Scientist: The target is a DUF59 domain-containing protein from Chloroflexota: MAKINEAEVMDALHECYDPEIPVNIVDLGLVYNVDINDDEGKVHVTMTLTAIGCPMAGEVISEVEMRIGQVENVKQCTVEITYTPPWSPDRMTEDAKWELGMI

The starting design is a 75-residue minibinder: SRRFRRRSARQLRFVERQFRRLARRSRELGREYAREFERLVREQLRAVDRGDERAARRTMQELWRVIFALRDRLQ

Here is the predicted structure of the unmutated complex.
């Protein structure tokens, strides 16, 4: 059975950045869920955005799809954008909070 | 230094974006916090201009406190 390596999927997500901020989408707390289906080779990412109506949203989605699609045994990556729950700065890692001046 | 100024500019732009997002949910609450927020933005710009990194860090933390206060009022 071909298995998708979850750590490699998370590494790929850590390489995806917000278009305005040099902080990856995982550290910004934008990734709500990653669902891996080994049988079908599918990864489904549920995430949010910090800027509603951002024209660059499609660019972030495409980057996620591309980078996860390069992970071994991944045949398809889909991305769902949700604002439920609304994003909050509290979801950021300590490193992201420092980079953004919260601490 | 150039790194300090670049980081400060990015931080300020991000926190201003968050203020606008929250203010869009309630014009009345946004106006209530706008004077304090705008004063702190000007204070941040002055601290950065004179290279005062401690003041800039403190002011940025105050800007975030305004963001959290506005958010809490919207809940």
């Amino acid at each position: 059975m071909a298995k998708i390596n979850e750590a490699e999927v998370m590494d790929a997500l850590h390489e995806c950045y917000d278009p305005e901020i040099p902080v990856n989408i995982v550290d910004l707390g934008l990734v709500y869920n990653v669902d891996i289906n080994d049988d079908e080779g599918k990864v489904h990412v549920t995430m949010t955005l910090t800027a509603i109506g951002c024209p660059m949203a499609g660019e972030v989605i495409s980057e996620v799809e591309m980078r996860i699609g390069q992970v071994e045994n991944v045949k398809q990556c889909t991305v769902e954008i949700t604002y439920t729950p609304p994003w909050s700065p509290d979801r950021m890692t300590e490193d992201a909070k420092w980079e953004l001046g919260m601490i | 230094s150039r790194r300090f100024r670049r980081r400060s500019a990015r931080q300020l732009r991000f926190v201003e974006r968050q203020f606008r997002r929250l203010a869009r949910r309630s014009r009345e609450l946004g106006r209530e916090y706008a004077r304090e927020f705008e004063r702190l933005v000007r204070e941040q710009l002055r601290a950065v201009d004179r290279g005062d990194e401690r003041a800039a860090r403190r002011t940025m933390q105050e800007l975030w406190r305004v963001i959290f206060a506005l958010r809490d009022r919207l809940q």

Where do they meet?

Colleague: Mostly along target loops. Binder helix 1 lies against the target's Glu20 to Pro22, Thr50, Ala51, Trp87, Glu99 and Leu100. Helix 3 meets the target's Ser88 to Asp90, Trp98 and Leu100 to Met102. All the structures and binding effects I describe are computed predictions, not measurements.

Scientist: Binder Arg71, in helix 3, hydrogen-bonds to target Ser88 and forms a salt bridge with Asp90. Does arginine 71 to lysine weaken the interaction?

Colleague: Yes, it is predicted to. The binder sits differently, with Lys71 pairing with target Glu20 and touching Ala51. Lysine keeps the charge but perhaps cannot engage both original partners as arginine's broad tip does.

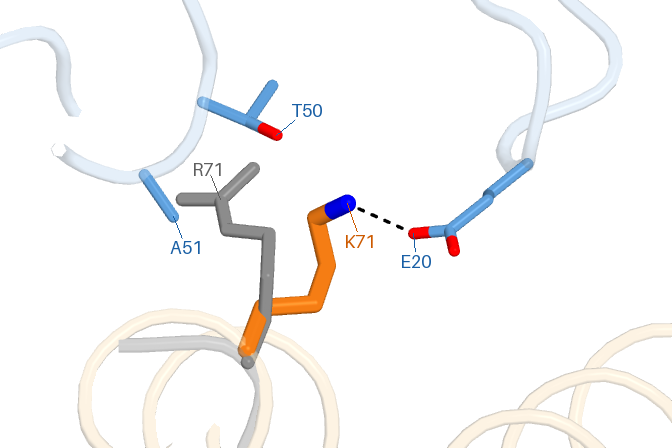
Arginine 71 to lysine near target Glu20, Thr50 and Ala51, with the old binder overlaid on the new pose (old side chain gray, new orange, target blue). These views use one predicted model apiece and draw its polar contacts as dashes; only those that persist from model to model count as bonds in the text.

Scientist: Binder Gln61, in helix 3, only brushes target Gly101, Met102 and Ile103. What would you expect glutamine 61 to leucine to do to binding?

Colleague: Probably weaken it greatly. No reliable bound arrangement emerges, which those faint contacts do not explain.

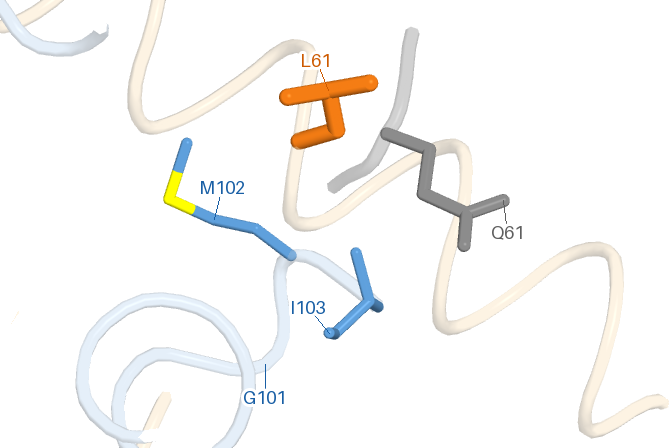
Glutamine 61 to leucine beside target Gly101, Met102 and Ile103.

Scientist: Binder Arg10, in helix 1, rests on target Pro22. Is the arginine 10 to methionine variant worth synthesizing for tighter binding?

Colleague: Yes, the prediction favors it, and it becomes the incumbent, the design on which further substitutions are made. Met10 keeps Pro22 and adds target Leu100. A flexible, nonpolar chain probably suits these hydrophobic neighbors better than a charged one.

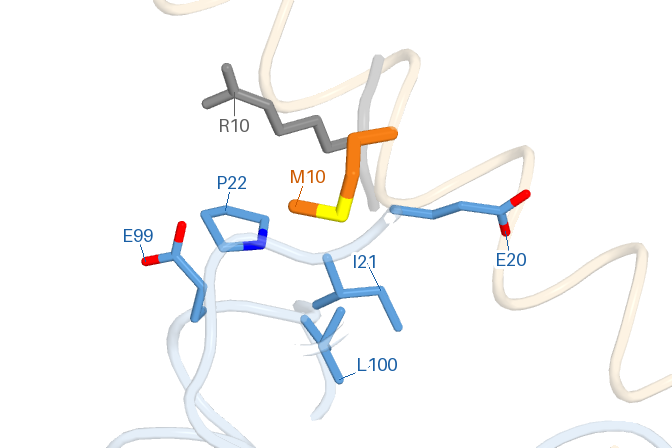
Arginine 10 to methionine near target Pro22 and Leu100.

Scientist: Binder Gln11, in helix 1, hydrogen-bonds to the backbone of target Glu99 and touches Leu100. Tell me if glutamine 11 to lysine compromises binding.

Colleague: No, predicted binding is about the same. Lys11 keeps the hydrogen bond and adds a salt bridge to Glu99, but both it and binder Met10 lose Leu100. Other contacts come and go, so gains may offset losses. Gln11 stays.

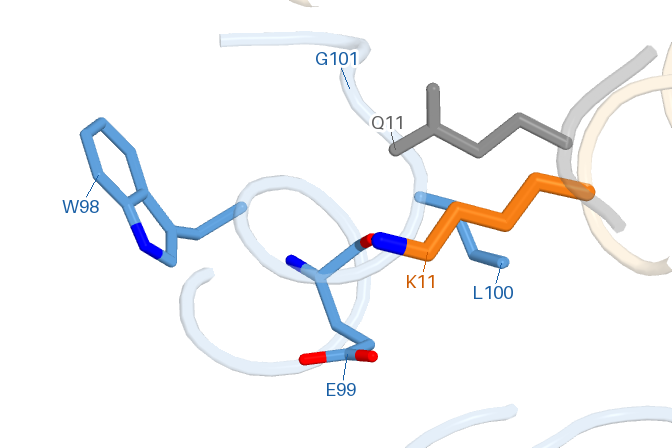
Glutamine 11 to lysine beside target Glu99 and Leu100.

Scientist: Binder Arg17, in helix 1, forms a salt bridge with target Glu20 and leans on Ala51. Sort arginine 17 to leucine into stronger binder, weaker binder or no change.

Colleague: No change, as modelled, so it is not kept. Leu17 retains only Ala51, suggesting the salt bridge contributes little.

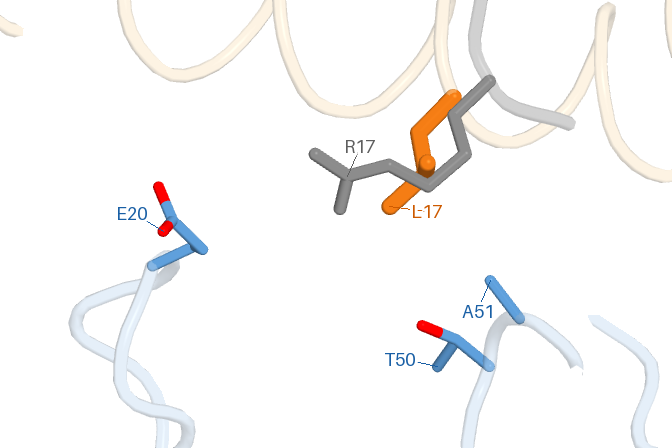
Arginine 17 to leucine near target Glu20, Thr50 and Ala51.

Scientist: Binder Trp64, in helix 3, sits against target Pro89 and Met102 and hydrogen-bonds to the Leu100 backbone. Consider tryptophan 64 to phenylalanine. Does it raise, lower or preserve binding?

Colleague: It lowers predicted binding sharply. Phe64 touches target Gly101 and Met102 but loses Pro89 and the hydrogen bond. Its ring is smaller and lacks tryptophan's NH donor, and both differences may matter.

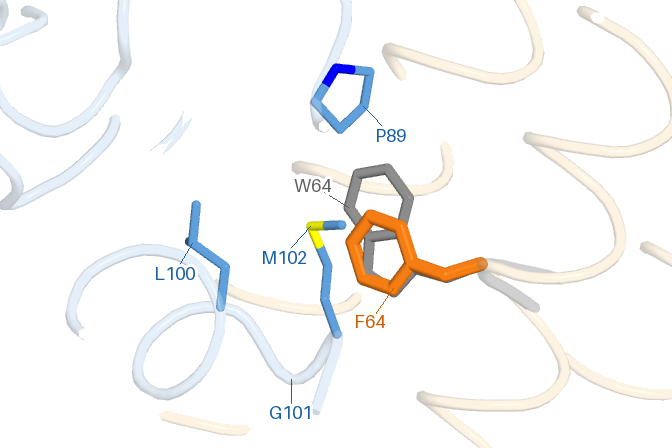
Tryptophan 64 to phenylalanine among target Pro89, Leu100, Gly101 and Met102.

Scientist: Back at the binder's contact with target Glu20 and Ala51, does arginine 17 to histidine weaken the interaction?

Colleague: No, the computed interaction is essentially unaffected. His17 keeps Ala51 without the salt bridge, which again looks dispensable, perhaps because water competes for those charges. The incumbent stands.

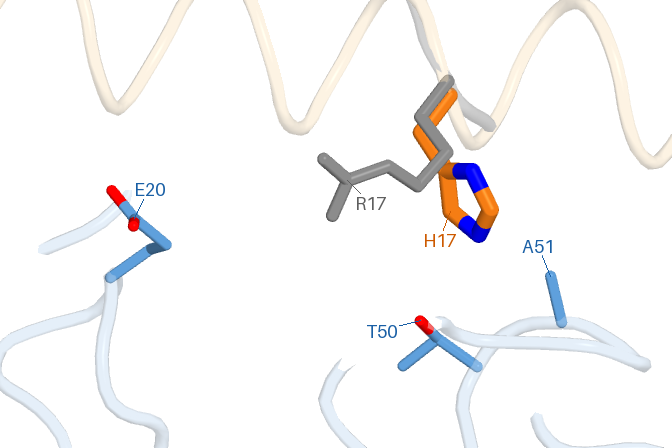
Arginine 17 to histidine near target Glu20, Thr50 and Ala51.

Scientist: Given binder Trp64's contacts with target Pro89, Leu100 and Met102, what would you expect from tryptophan 64 to leucine?

Colleague: Probably much weaker binding. The binder cannot be placed with confidence. Hydrophobicity alone seems insufficient, since leucine offers neither the broad ring nor the donor.

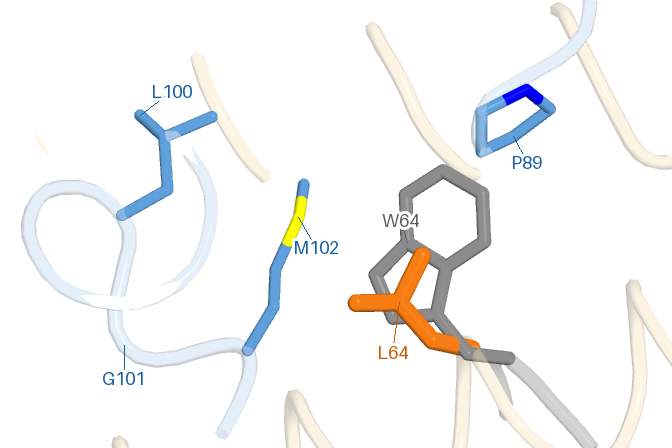
Tryptophan 64 to leucine among target Pro89, Leu100 and Met102.

Scientist: Binder Met10 lies against target Pro22 and Leu100. Is methionine 10 to serine worth synthesizing for tighter binding?

Colleague: No, it is predicted to bind far worse, with no dependable pose. Short, polar serine probably cannot span those two nonpolar side chains.

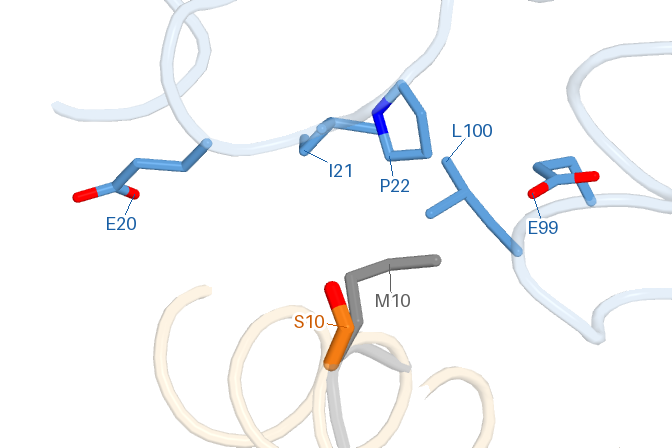
Methionine 10 to serine near target Pro22 and Leu100, with the variant overlaid on the earlier pose.

Scientist: Tell me if arginine 71 to alanine, which removes the binder side chain reaching target Ser88 and Asp90, compromises binding.

Colleague: Yes, predicted binding is compromised. Ala71 makes no lasting target contact, and a new hydrogen bond from binder Arg17 to target Thr50 apparently cannot compensate. As with lysine, losing Ser88 and Asp90 is the likely cost.

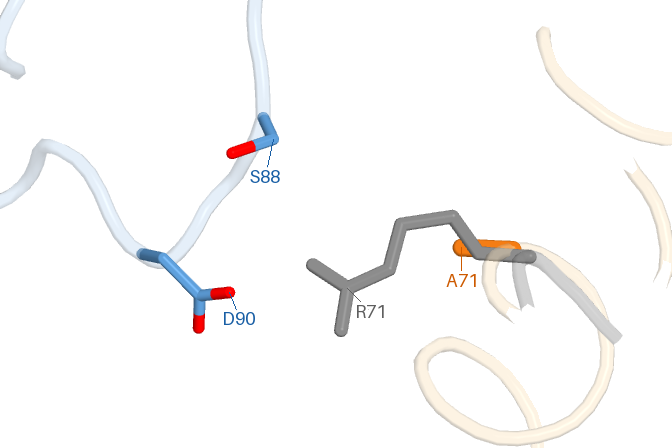
Arginine 71 to alanine beside target Ser88 and Asp90.

Scientist: In the incumbent, Arg21 on helix 1 grazes target Thr50, Ala51 and Trp87, while Trp64 holds target Pro89, Leu100 and Met102. Sort arginine 21 to asparagine plus tryptophan 64 to leucine: stronger, weaker or no change?

Colleague: A much weaker binder, by prediction, with no convincing placement. Leu64 alone is similarly damaging, so this says little about Asn21.

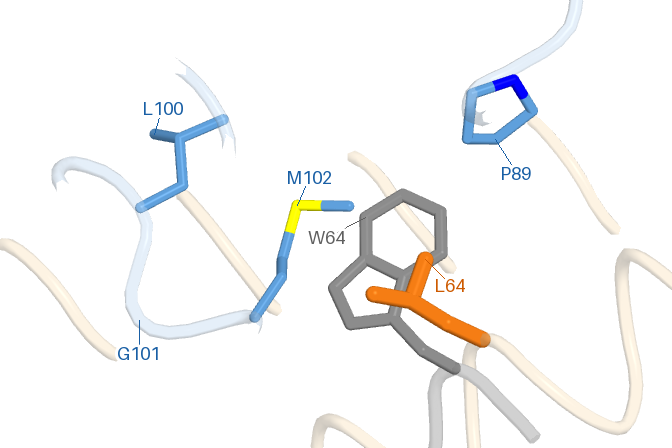
Tryptophan 64 to leucine in the paired variant, near target Pro89, Leu100 and Met102.

Scientist: Consider glutamine 61 to arginine, where the binder skims target Gly101 to Ile103. Does it raise, lower or preserve binding?

Colleague: It preserves modelled binding, and Gln61 stays. Arg61 rests on target Ile103. Given the leucine result, this position may prefer a long side chain with a polar tip.

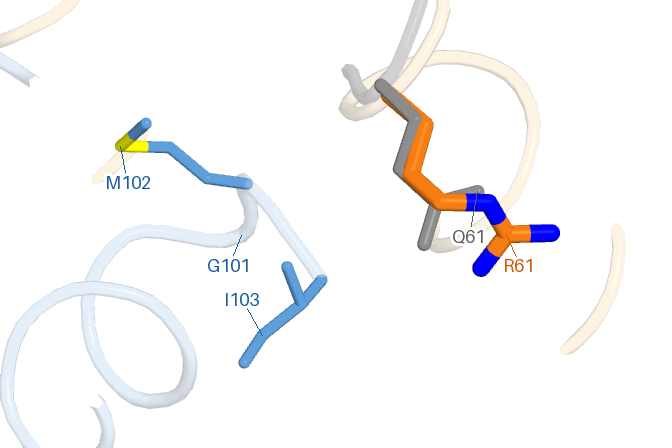
Glutamine 61 to arginine beside target Gly101, Met102 and Ile103.

Scientist: The incumbent's Gln18, in helix 1, hydrogen-bonds to the backbone of target Thr50 and touches Trp87. Does glutamine 18 to histidine weaken the interaction?

Colleague: Yes, the predicted interaction weakens. His18 keeps Trp87 but loses the hydrogen bond, and binder Arg17 loses target Ala51. The stiffer ring probably cannot aim a donor as glutamine does.

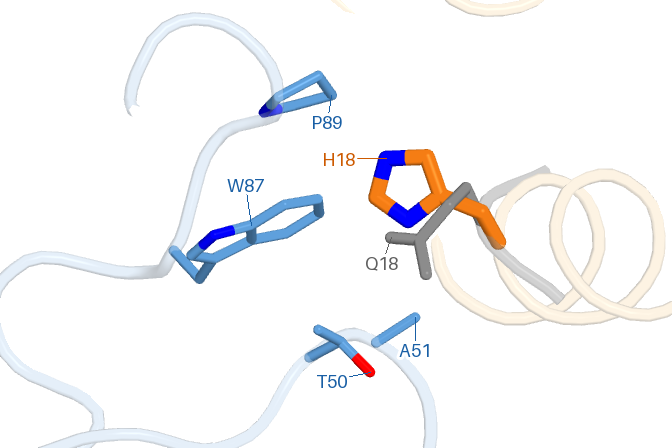
Glutamine 18 to histidine near target Thr50, Ala51 and Trp87.

Scientist: Binder Arg17 meets target Glu20 and Ala51, and binder Gln61 lightly contacts target Gly101 to Ile103. What would you expect from arginine 17 to leucine with glutamine 61 to glutamate?

Colleague: Probably weaker binding. Neither new residue holds a steady contact. Binder Trp64 loses its hydrogen bond, binder Phe68 loses target Pro89, and binder Phe14 trades target Thr50 for Met92, though binder Arg21 gains target Trp87. Leu17 alone looks neutral, so suspicion falls on Glu61 or the combination. Added negative charge may suit this acidic site poorly.

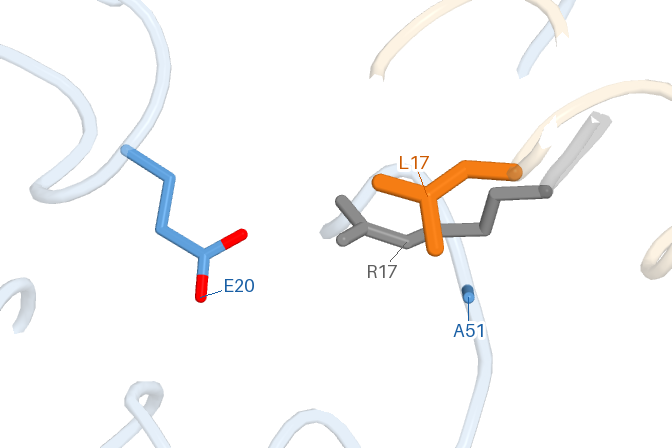
Arginine 17 to leucine in the paired variant, near target Glu20 and Ala51.

Scientist: Is arginine 17 to asparagine, again facing target Glu20 and Ala51, worth synthesizing for tighter binding?

Colleague: Probably not; predicted binding looks unchanged. Asn17 has no persistent target contact, so even touching Ala51 seems optional here. Arg17 remains.

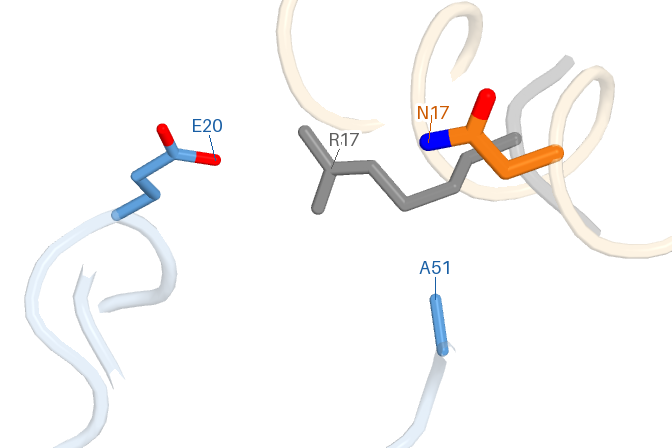
Arginine 17 to asparagine near target Glu20 and Ala51.

Scientist: Binder Arg21 scarcely reaches target Thr50, Ala51 and Trp87. Tell me if arginine 21 to glutamine compromises binding.

Colleague: It doesn't; it is predicted to strengthen it, and Gln21 joins Met10 in the incumbent. It hydrogen-bonds to the backbones of target Thr50 and Ile52 and nestles against Ala51. The shorter, neutral amide seems to fit this loop better.

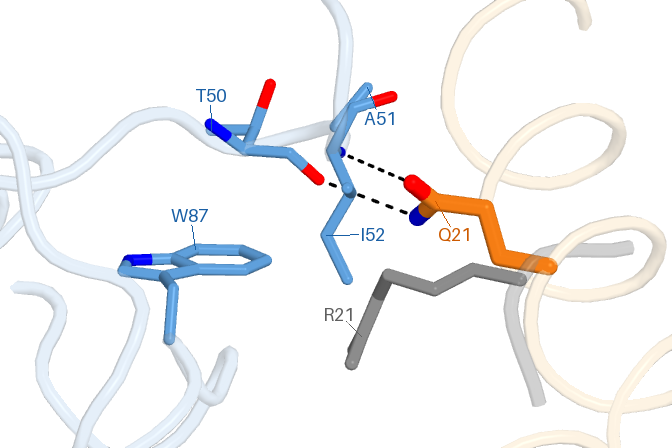
Arginine 21 to glutamine beside target Thr50, Ala51, Ile52 and Trp87.

Scientist: Binder Arg7, in helix 1, just brushes target Glu99, and binder Phe68, in helix 3, covers target Pro89 and Met102. Sort arginine 7 to lysine plus phenylalanine 68 to methionine: stronger, weaker or no change?

Colleague: A stronger binder, as computed, and both enter the incumbent. Lys7 lies against Glu99 and forms a salt bridge with it, while Met68 keeps Pro89 and Met102. The charge pair or more adaptable packing could be responsible, but neither substitution appears alone.

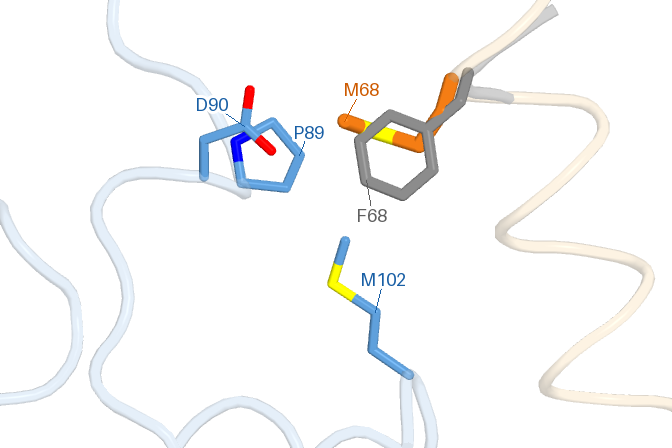
Phenylalanine 68 to methionine near target Pro89, Asp90 and Met102.

Scientist: Binder Phe14, in helix 1, sits among target Ile21, Thr50, Trp87 and Leu100. Consider phenylalanine 14 to asparagine. Does it raise, lower or preserve binding?

Colleague: It lowers predicted binding greatly, leaving no trustworthy pose. A small polar amide probably cannot fill the largely hydrophobic space that the ring occupies.

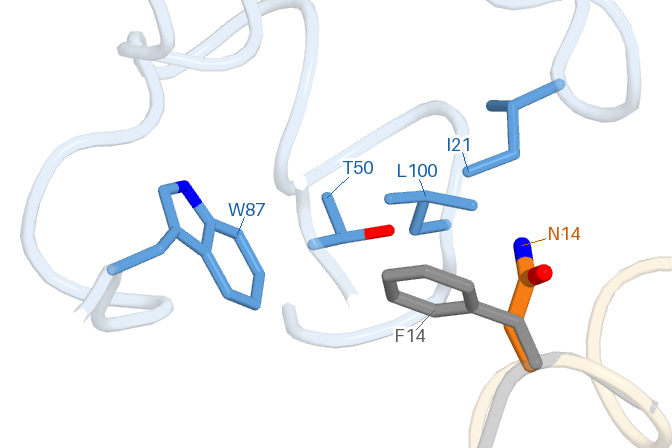
Phenylalanine 14 to asparagine among target Ile21, Thr50, Trp87 and Leu100, with the variant overlaid on the earlier pose.

Scientist: Which design is best overall?

Colleague: The one carrying Lys7, Met10, Gln21 and Met68. It has a confidently modelled interface and is predicted to bind far better than the start. Its sequence is: SRRFRRKSAMQLRFVERQFRQLARRSRELGREYAREFERLVREQLRAVDRGDERAARRTMQELWRVIMALRDRLQ

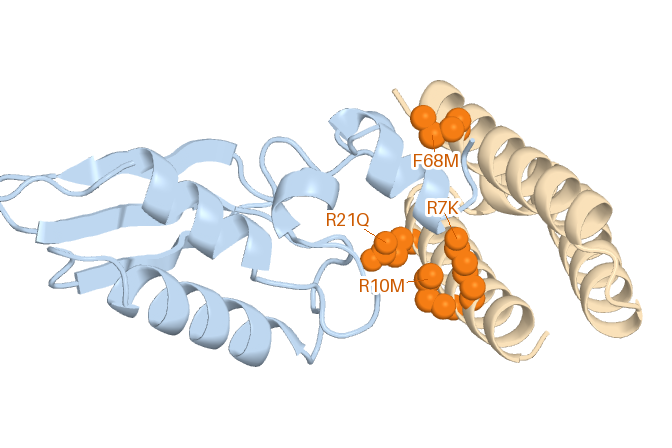
The final complex, with the target pale blue, the binder pale orange and the substituted side chains as orange spheres.

Scientist: What does this target want from a binder?

Colleague: The predictions favor substantial hydrophobic side chains at three binder positions: Met10 across target Pro22 and Leu100, Phe14 among target Ile21, Trp87 and Leu100, and Trp64 on target Pro89 and Met102, with its hydrogen bond to the Leu100 backbone.

Around these, they favor well-placed polar groups: binder Gln18 and Gln21 for the backbone of the target's Thr50 loop, and binder Arg71 for target Ser88 and Asp90. Binder Lys7 and Met68 are supported only as a pair. Position 17 is tolerant, and position 11 accepts lysine, so gaining or losing a salt bridge need not change predicted binding.

They argue against small polar residues at binder positions 10 and 14, shrinking Trp64, histidine at 18, and lysine or alanine at 71. At 61, they favor glutamine or arginine over leucine and possibly glutamate.